# A nanobody against an XRE family regulator, substitution by substitution

Our starting design is a nanobody that sits against helices and connecting loops of an XRE family transcriptional regulator from Burkholderiales. Every structure and binding outcome here comes from computation, not measurement.

The target: MAKRASYRDHHRMQRVSGKRDDAGHLAAIGATVRARRLEFGVSQEALALLTGIDRSHMGRIERGQRNLTILNLIRIADALNISPSKLLKSSGL

The starting binder: QVQLVESGGGLVQAGGSLRLSCAASGFTFGINPMGWYRQAPGKQRELVAAIYARGSINYADFVKGRFTISRGNAKNTVYLQMNSLSVEDTAVYYCATGLRNSATGKHEFYWGQGTQVTVSS

Numbering runs sequentially along each chain, without an antibody scheme. In the middle of the interface, the binder's framework residues Tyr37 and Trp111 lean on target Leu49, and Phe109 of CDR3 covers target Ala46, Leu49 and Leu50. On one side, CDR2 makes hydrogen bonds through Tyr52, Ser56 and Asn58. On the other, His107 of CDR3 meets target Phe40, Gly41 and Val42.

Each step alters the binder and is compared with the incumbent, the best design so far.

## The rim of the interface

Does Asn32Thr improve predicted recognition of the target?

Result: No, recognition is essentially unaffected. Neither asparagine nor threonine holds a steady target contact at this CDR1 position, so there seems little to gain or lose. The starting design remains the incumbent.

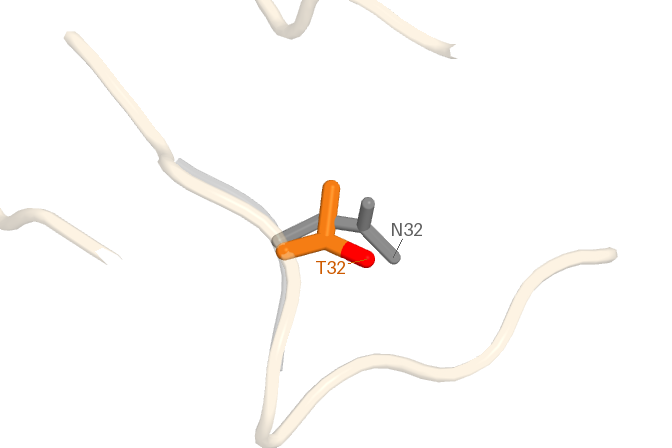
Asn32Thr, with the old side chain gray and the new one orange; target residues, blue in close-ups, are too distant to appear here. Here and below, any dashes link polar atoms that lie close in one sampled model; the text counts only contacts that most of the models share.

Where does Tyr59Lys/Gly105Arg stand against the incumbent in predicted binding?

Result: About level, and we keep neither substitution. Position 59 in CDR2 only grazes target Arg75, and position 105 in CDR3 only grazes target Phe40 and Gly41, both before and after. The new positive charges probably lie too far out to matter.

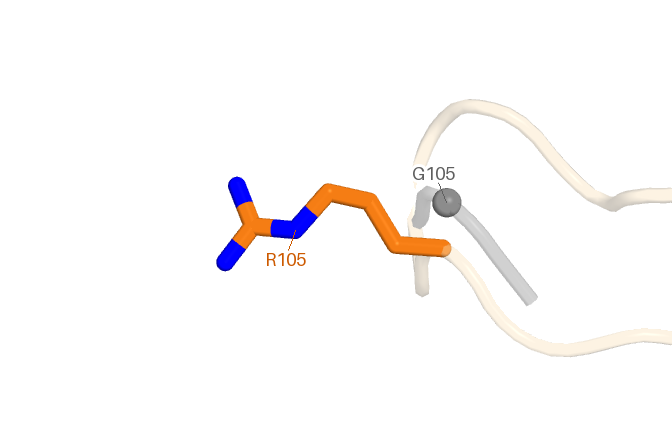
Gly105Arg, with no target residue near enough to draw.

## Around target Leu50

Is Tyr52Phe/Phe109Tyr bad news for binding?

Result: Yes, the prediction is far worse. Binder Tyr52 hydrogen-bonds to the backbone of target Leu50 and rests against target Asp78 and Ala79. Phenylalanine lacks the hydroxyl for that bond, while tyrosine at 109 brings a hydroxyl to a nonpolar patch. The variant cannot be placed reliably on the target, and either substitution could be responsible.

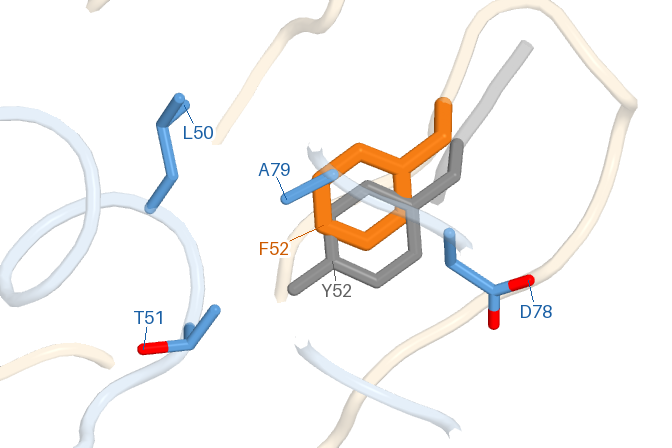
Tyr52Phe beside target Leu50, Thr51, Asp78 and Ala79.

Suppose we introduce Tyr52Leu alone. What happens to binding?

Result: It is expected to weaken greatly. No dependable pose emerges, and this time position 52 is the only change. Leucine is hydrophobic but has neither the flat ring nor the hydroxyl, which suggests that a greasy side chain alone is insufficient here.

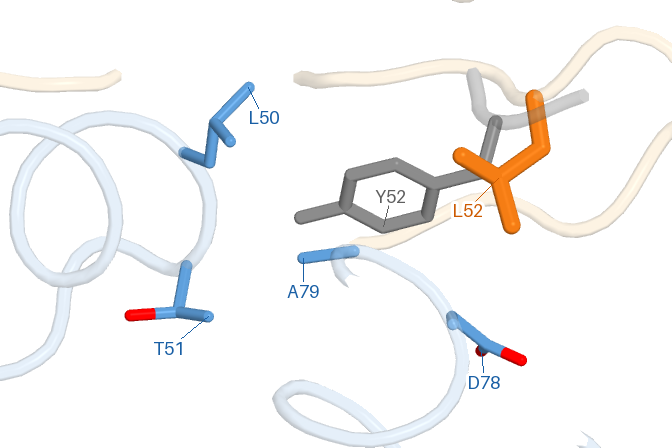
Tyr52Leu laid onto the earlier design's pose, with target Leu50, Thr51, Asp78 and Ala79.

Does Tyr52Trp/Gly105Ala make this a weaker binder?

Result: Yes, far weaker in the prediction. Again the binder has no convincing placement. Tryptophan is aromatic and can donate a hydrogen bond, but it is broader than tyrosine and its donor points elsewhere. Since binder Gly105 only brushes the target, position 52 is the likelier cause, though this step does not separate the two.

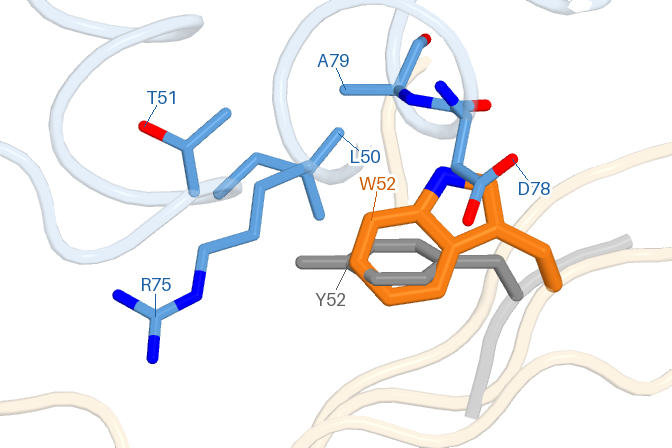
Tyr52Trp among target Leu50, Thr51, Arg75, Asp78 and Ala79.

Does Phe109Leu give better recognition of the target?

Result: Yes, predicted recognition improves, and this variant becomes the incumbent. Leucine touches the same target residues as phenylalanine: Ala46, Leu49 and Leu50. Elsewhere, binder His107 loses contact with target Val42, and binder Trp111 with target Leu49. A smaller, branched side chain may nest better against this helix, but the contacts alone do not explain the gain.

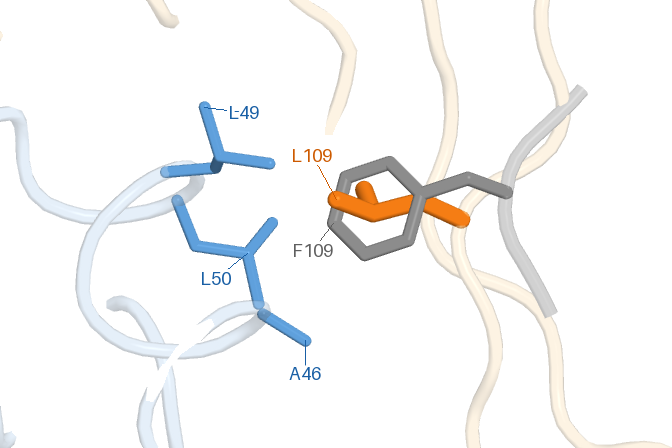
Phe109Leu against target Ala46, Leu49 and Leu50.

Where does Ala50Tyr stand relative to the new incumbent?

Result: Far behind in predicted binding. The binder's Ala50, in CDR2, lies just within reach of the target's Leu50. With tyrosine there, no reliable pose is found. A light contact need not mean spare room, and the ring probably crowds the interface.

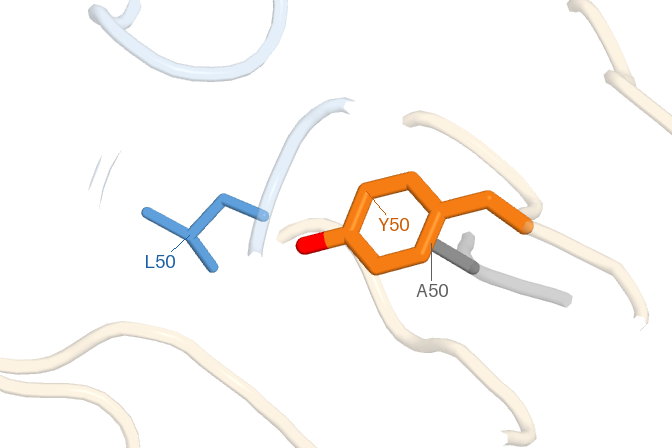
Ala50Tyr next to target Leu50.

## CDR2 and the helix bearing target Arg75 and Asp78

May I ask whether Asn58Gln is bad news for binding?

Result: Yes, computed binding is much worse. Binder Asn58 hydrogen-bonds to the backbone of target Thr51 and to target Arg75. Glutamine still lies against Arg75 but makes neither bond. The amide is the same, so the extra methylene presumably carries it out of position.

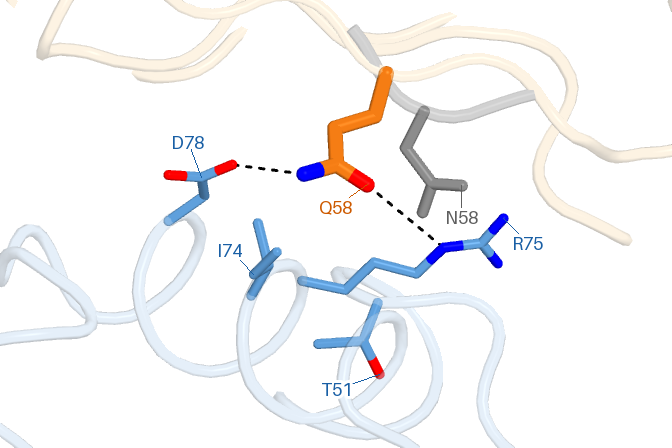
Asn58Gln with target Thr51, Ile74, Arg75 and Asp78.

Suppose the binder carries Arg54Phe. How does binding respond?

Result: It is predicted to fall sharply. Binder Arg54 rests on Ser83, in a target loop, whereas the phenylalanine variant has no trustworthy pose. This polar edge may suit a flexible, charged side chain better than a rigid, nonpolar ring.

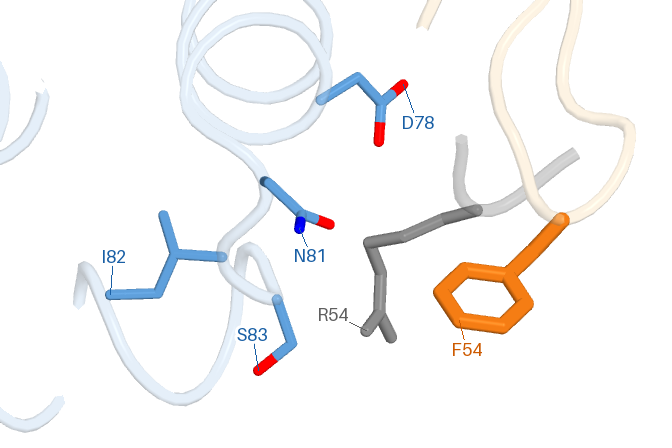
Arg54Phe laid onto the earlier design's pose, with target Asp78, Asn81, Ile82 and Ser83.

Does Ser56Tyr/Lys106Thr weaken the binder's hold?

Result: Yes, the modelled hold is weaker. Binder Ser56 hydrogen-bonds to target Asp78; tyrosine trades that bond for packing against target Ile74, Arg75 and Asp78. In CDR3, threonine only skims target Gly41, where lysine rested, and binder Leu109 loses target Ala46. The added packing apparently does not repay the losses, though we cannot divide the blame between the substitutions.

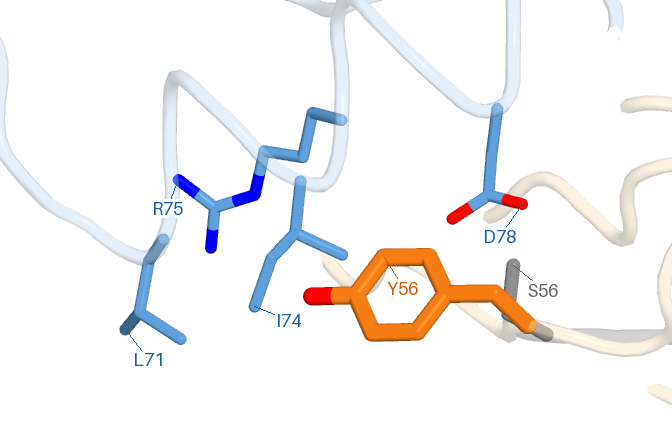
Ser56Tyr facing target Leu71, Ile74, Arg75 and Asp78.

Does Asn58Asp confer improved recognition?

Result: No, predicted recognition worsens greatly. The binder takes a different pose, and position 58 gives up its bonds to target Thr51 and Arg75. Aspartate instead lies against target Arg55 and bonds to its backbone, close to the like charge of target Asp54. We might expect an acid to suit Arg75, but it cannot donate a hydrogen bond as asparagine does. Together with the glutamine result, this suggests that both length and donor matter.

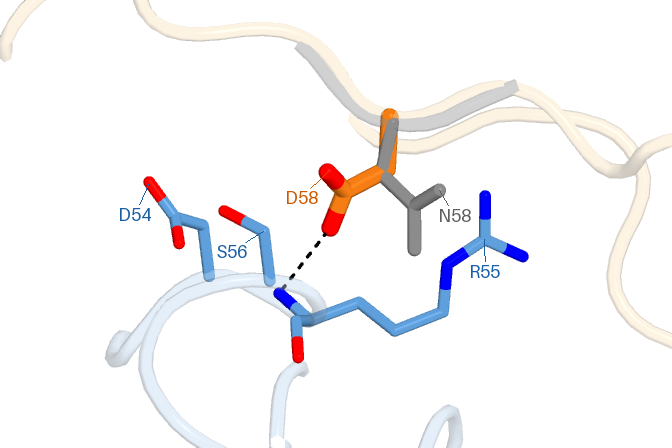
Asn58Asp, with the old binder laid onto the new pose beside target Asp54, Arg55 and Ser56.

## From target Phe40 across to Leu50

How does Lys106Arg compare with the incumbent?

Result: It is about level in predicted binding, so lysine stays. Binder Lys106 lies against target Gly41, and arginine touches it only faintly. Both are long and positive, and this contact appears to contribute little.

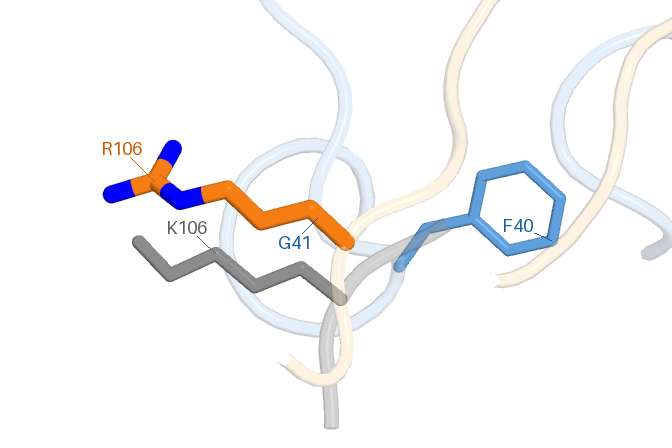
Lys106Arg near target Phe40 and Gly41.

Is Gly98Phe bad news for the binder?

Result: No, it is good news: predicted binding improves, and Phe98 joins Leu109 in the incumbent. Glycine at this CDR3 position has no steady target contact. Phenylalanine reaches target Phe40, Val42 and Leu50, plausibly covering a hydrophobic patch that lay unused. Packing around target Leu50 also shifts, with binder Tyr52 gaining it and binder Leu109 losing it.

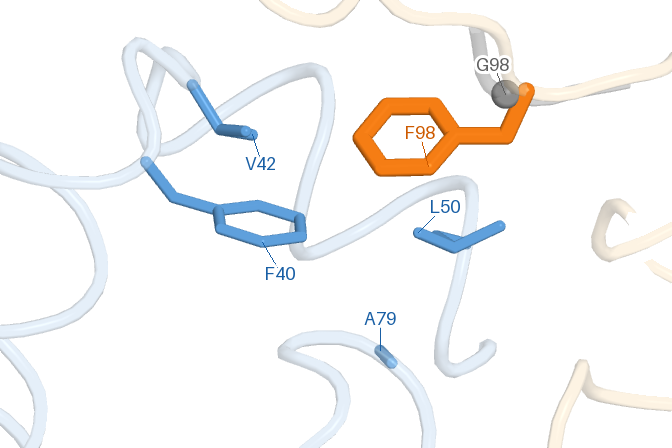
Gly98Phe among target Phe40, Val42, Leu50 and Ala79.

Suppose we now introduce Ala50Glu. What becomes of binding?

Result: It is expected to drop steeply. Where alanine lightly touches target Leu50, glutamate leaves the binder without a credible pose. Burying a charge may be costly, but neutral tyrosine also fares badly here, so limited space is the simplest shared explanation.

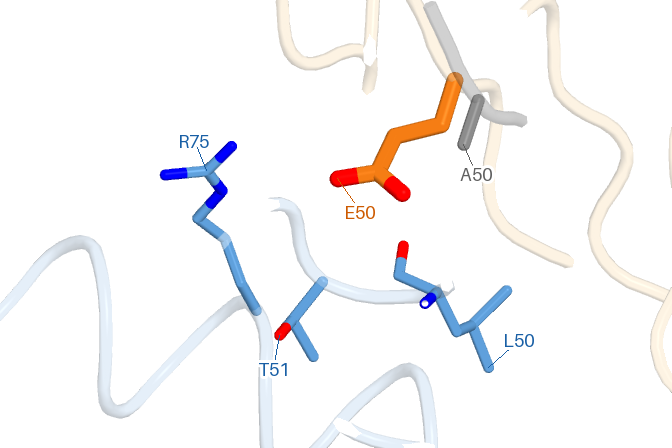
Ala50Glu with target Leu50, Thr51 and Arg75.

## CDR1 and its neighbouring loops

Does Phe29Ser/Pro33Met make a weaker binder?

Result: No, a far stronger one by prediction, and both substitutions enter the incumbent. Yet position 29 has no steady target contact in either form, and methionine at 33, like proline, only grazes target Leu50. The changes appear elsewhere. Binder Arg54 gains target Asn81 and Ile82, and binder Leu109 regains target Leu50. Binder Tyr52 stops packing against that leucine, and binder His107 loses a hydrogen bond to the backbone of target Phe40. An altered CDR1 may let adjacent loops settle differently, but we cannot credit either substitution alone.

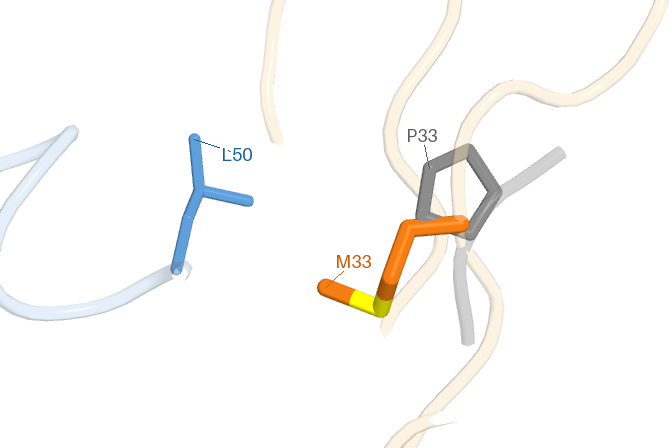
Pro33Met beside target Leu50.

Does His107Val improve recognition of the target?

Result: No, computed recognition is far worse. Binder His107 lies against target Phe40 and shares a backbone hydrogen bond with it. Valine touches target Phe40 and Val42, but its backbone pairs with Gly41 instead. Binder Phe98 loses target Phe40 and Val42, and binder Lys106 loses Gly41. New contacts, from binder Asn32 to target Phe40 and from binder Met33 and Tyr52 to target Leu50, do not compensate. The branched valine may shift CDR3 and draw Phe98 off its patch.

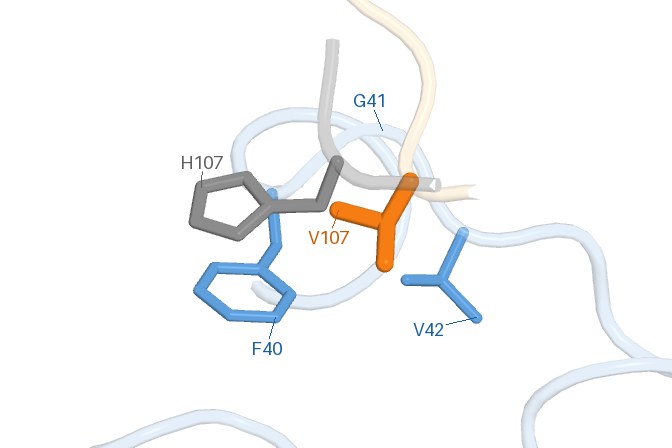
His107Val alongside target Phe40, Gly41 and Val42.

Where does Asn32Ile/Phe98Leu stand beside the incumbent?

Result: Roughly level in modelled binding, and the incumbent stays. Isoleucine rests against target Phe40 and Asn81, which asparagine only brushes. Leucine at 98 keeps target Leu50 but gives up Phe40 and Val42. Binder Lys106 trades its contact with target Gly41 for a hydrogen bond to the backbone of target Leu38, binder His107 gains a bond to the backbone of target Phe40, and binder Leu109 loses target Leu49. Gains and losses may cancel, so neither substitution is shown to be neutral alone.

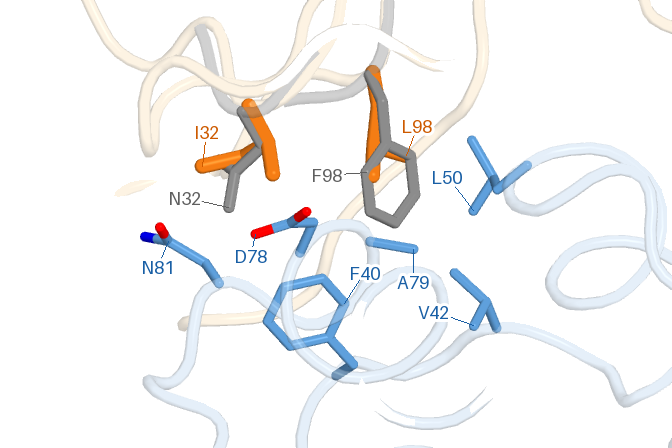
Phe98Leu and Asn32Ile with target Phe40, Val42, Leu50, Asp78, Ala79 and Asn81.

Does Tyr52Asn spell bad news for binding?

Result: Yes, predicted binding is far worse. Asparagine loses tyrosine's bond to the backbone of target Leu50 and its contact with target Ala79, and scarcely reaches target Asp78. Binder Arg54 exchanges its packing along target Asn81, Ile82 and Ser83 for a hydrogen bond to Asn81. Binder Met33 gains target Leu50, and binder Asp61 forms a salt bridge with target Arg75, without making up the difference. Asparagine can donate a hydrogen bond but is probably too short for this site.

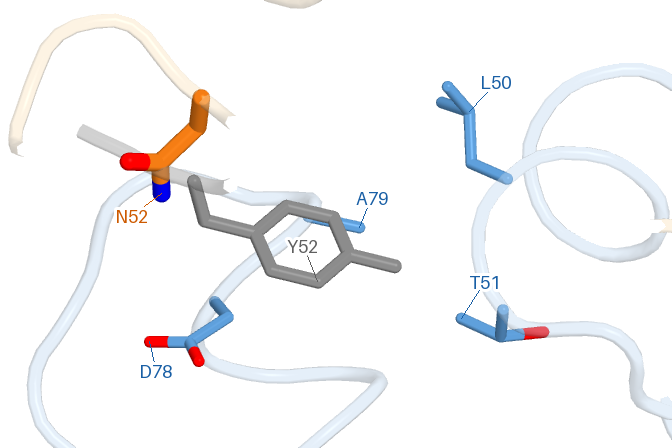
Tyr52Asn near target Leu50, Thr51, Asp78 and Ala79.

## The whole interface

The best design overall is Phe29Ser/Pro33Met/Gly98Phe/Phe109Leu. Its predicted binding is far better than the starting design's, and its interface is modelled with confidence.

Its sequence: QVQLVESGGGLVQAGGSLRLSCAASGFTSGINMMGWYRQAPGKQRELVAAIYARGSINYADFVKGRFTISRGNAKNTVYLQMNSLSVEDTAVYYCATFLRNSATGKHELYWGQGTQVTVSS

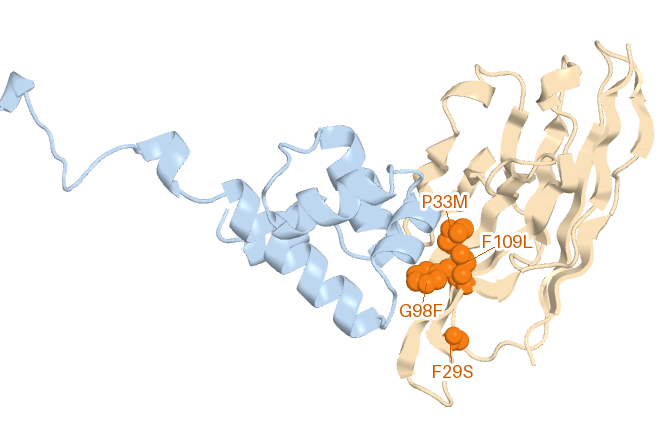
The whole final complex, with the target pale blue, the binder pale orange and the side chains that differ from the start as orange spheres.

What, then, does this target want? Over its Phe40, Val42, Leu49 and Leu50, the predictions favor hydrophobic cover: phenylalanine rather than glycine at binder position 98, and leucine rather than phenylalanine at 109. The framework's Tyr37, Leu47 and Trp111 also make contact, though no step tests them. At binder position 107, histidine is favored over valine beside target Phe40.

In CDR2, the predictions favor precisely placed polar groups. Tyr52 reaches the backbone of target Leu50, Asn58 links target Thr51 and Arg75, and Ser56 bonds to target Asp78. In the final design, binder Arg54 forms a salt bridge with that same aspartate and lies along the following loop. Binder position 50 does best as small alanine. In CDR1, Ser29 and Met33 are favored as a pair, despite making almost no direct contact.

The predictions argue against bulk or charge at binder position 50, phenylalanine at 54, and replacing Tyr52 or Asn58. Even a close chemical relative can lose a hydrogen bond that depends on exact reach.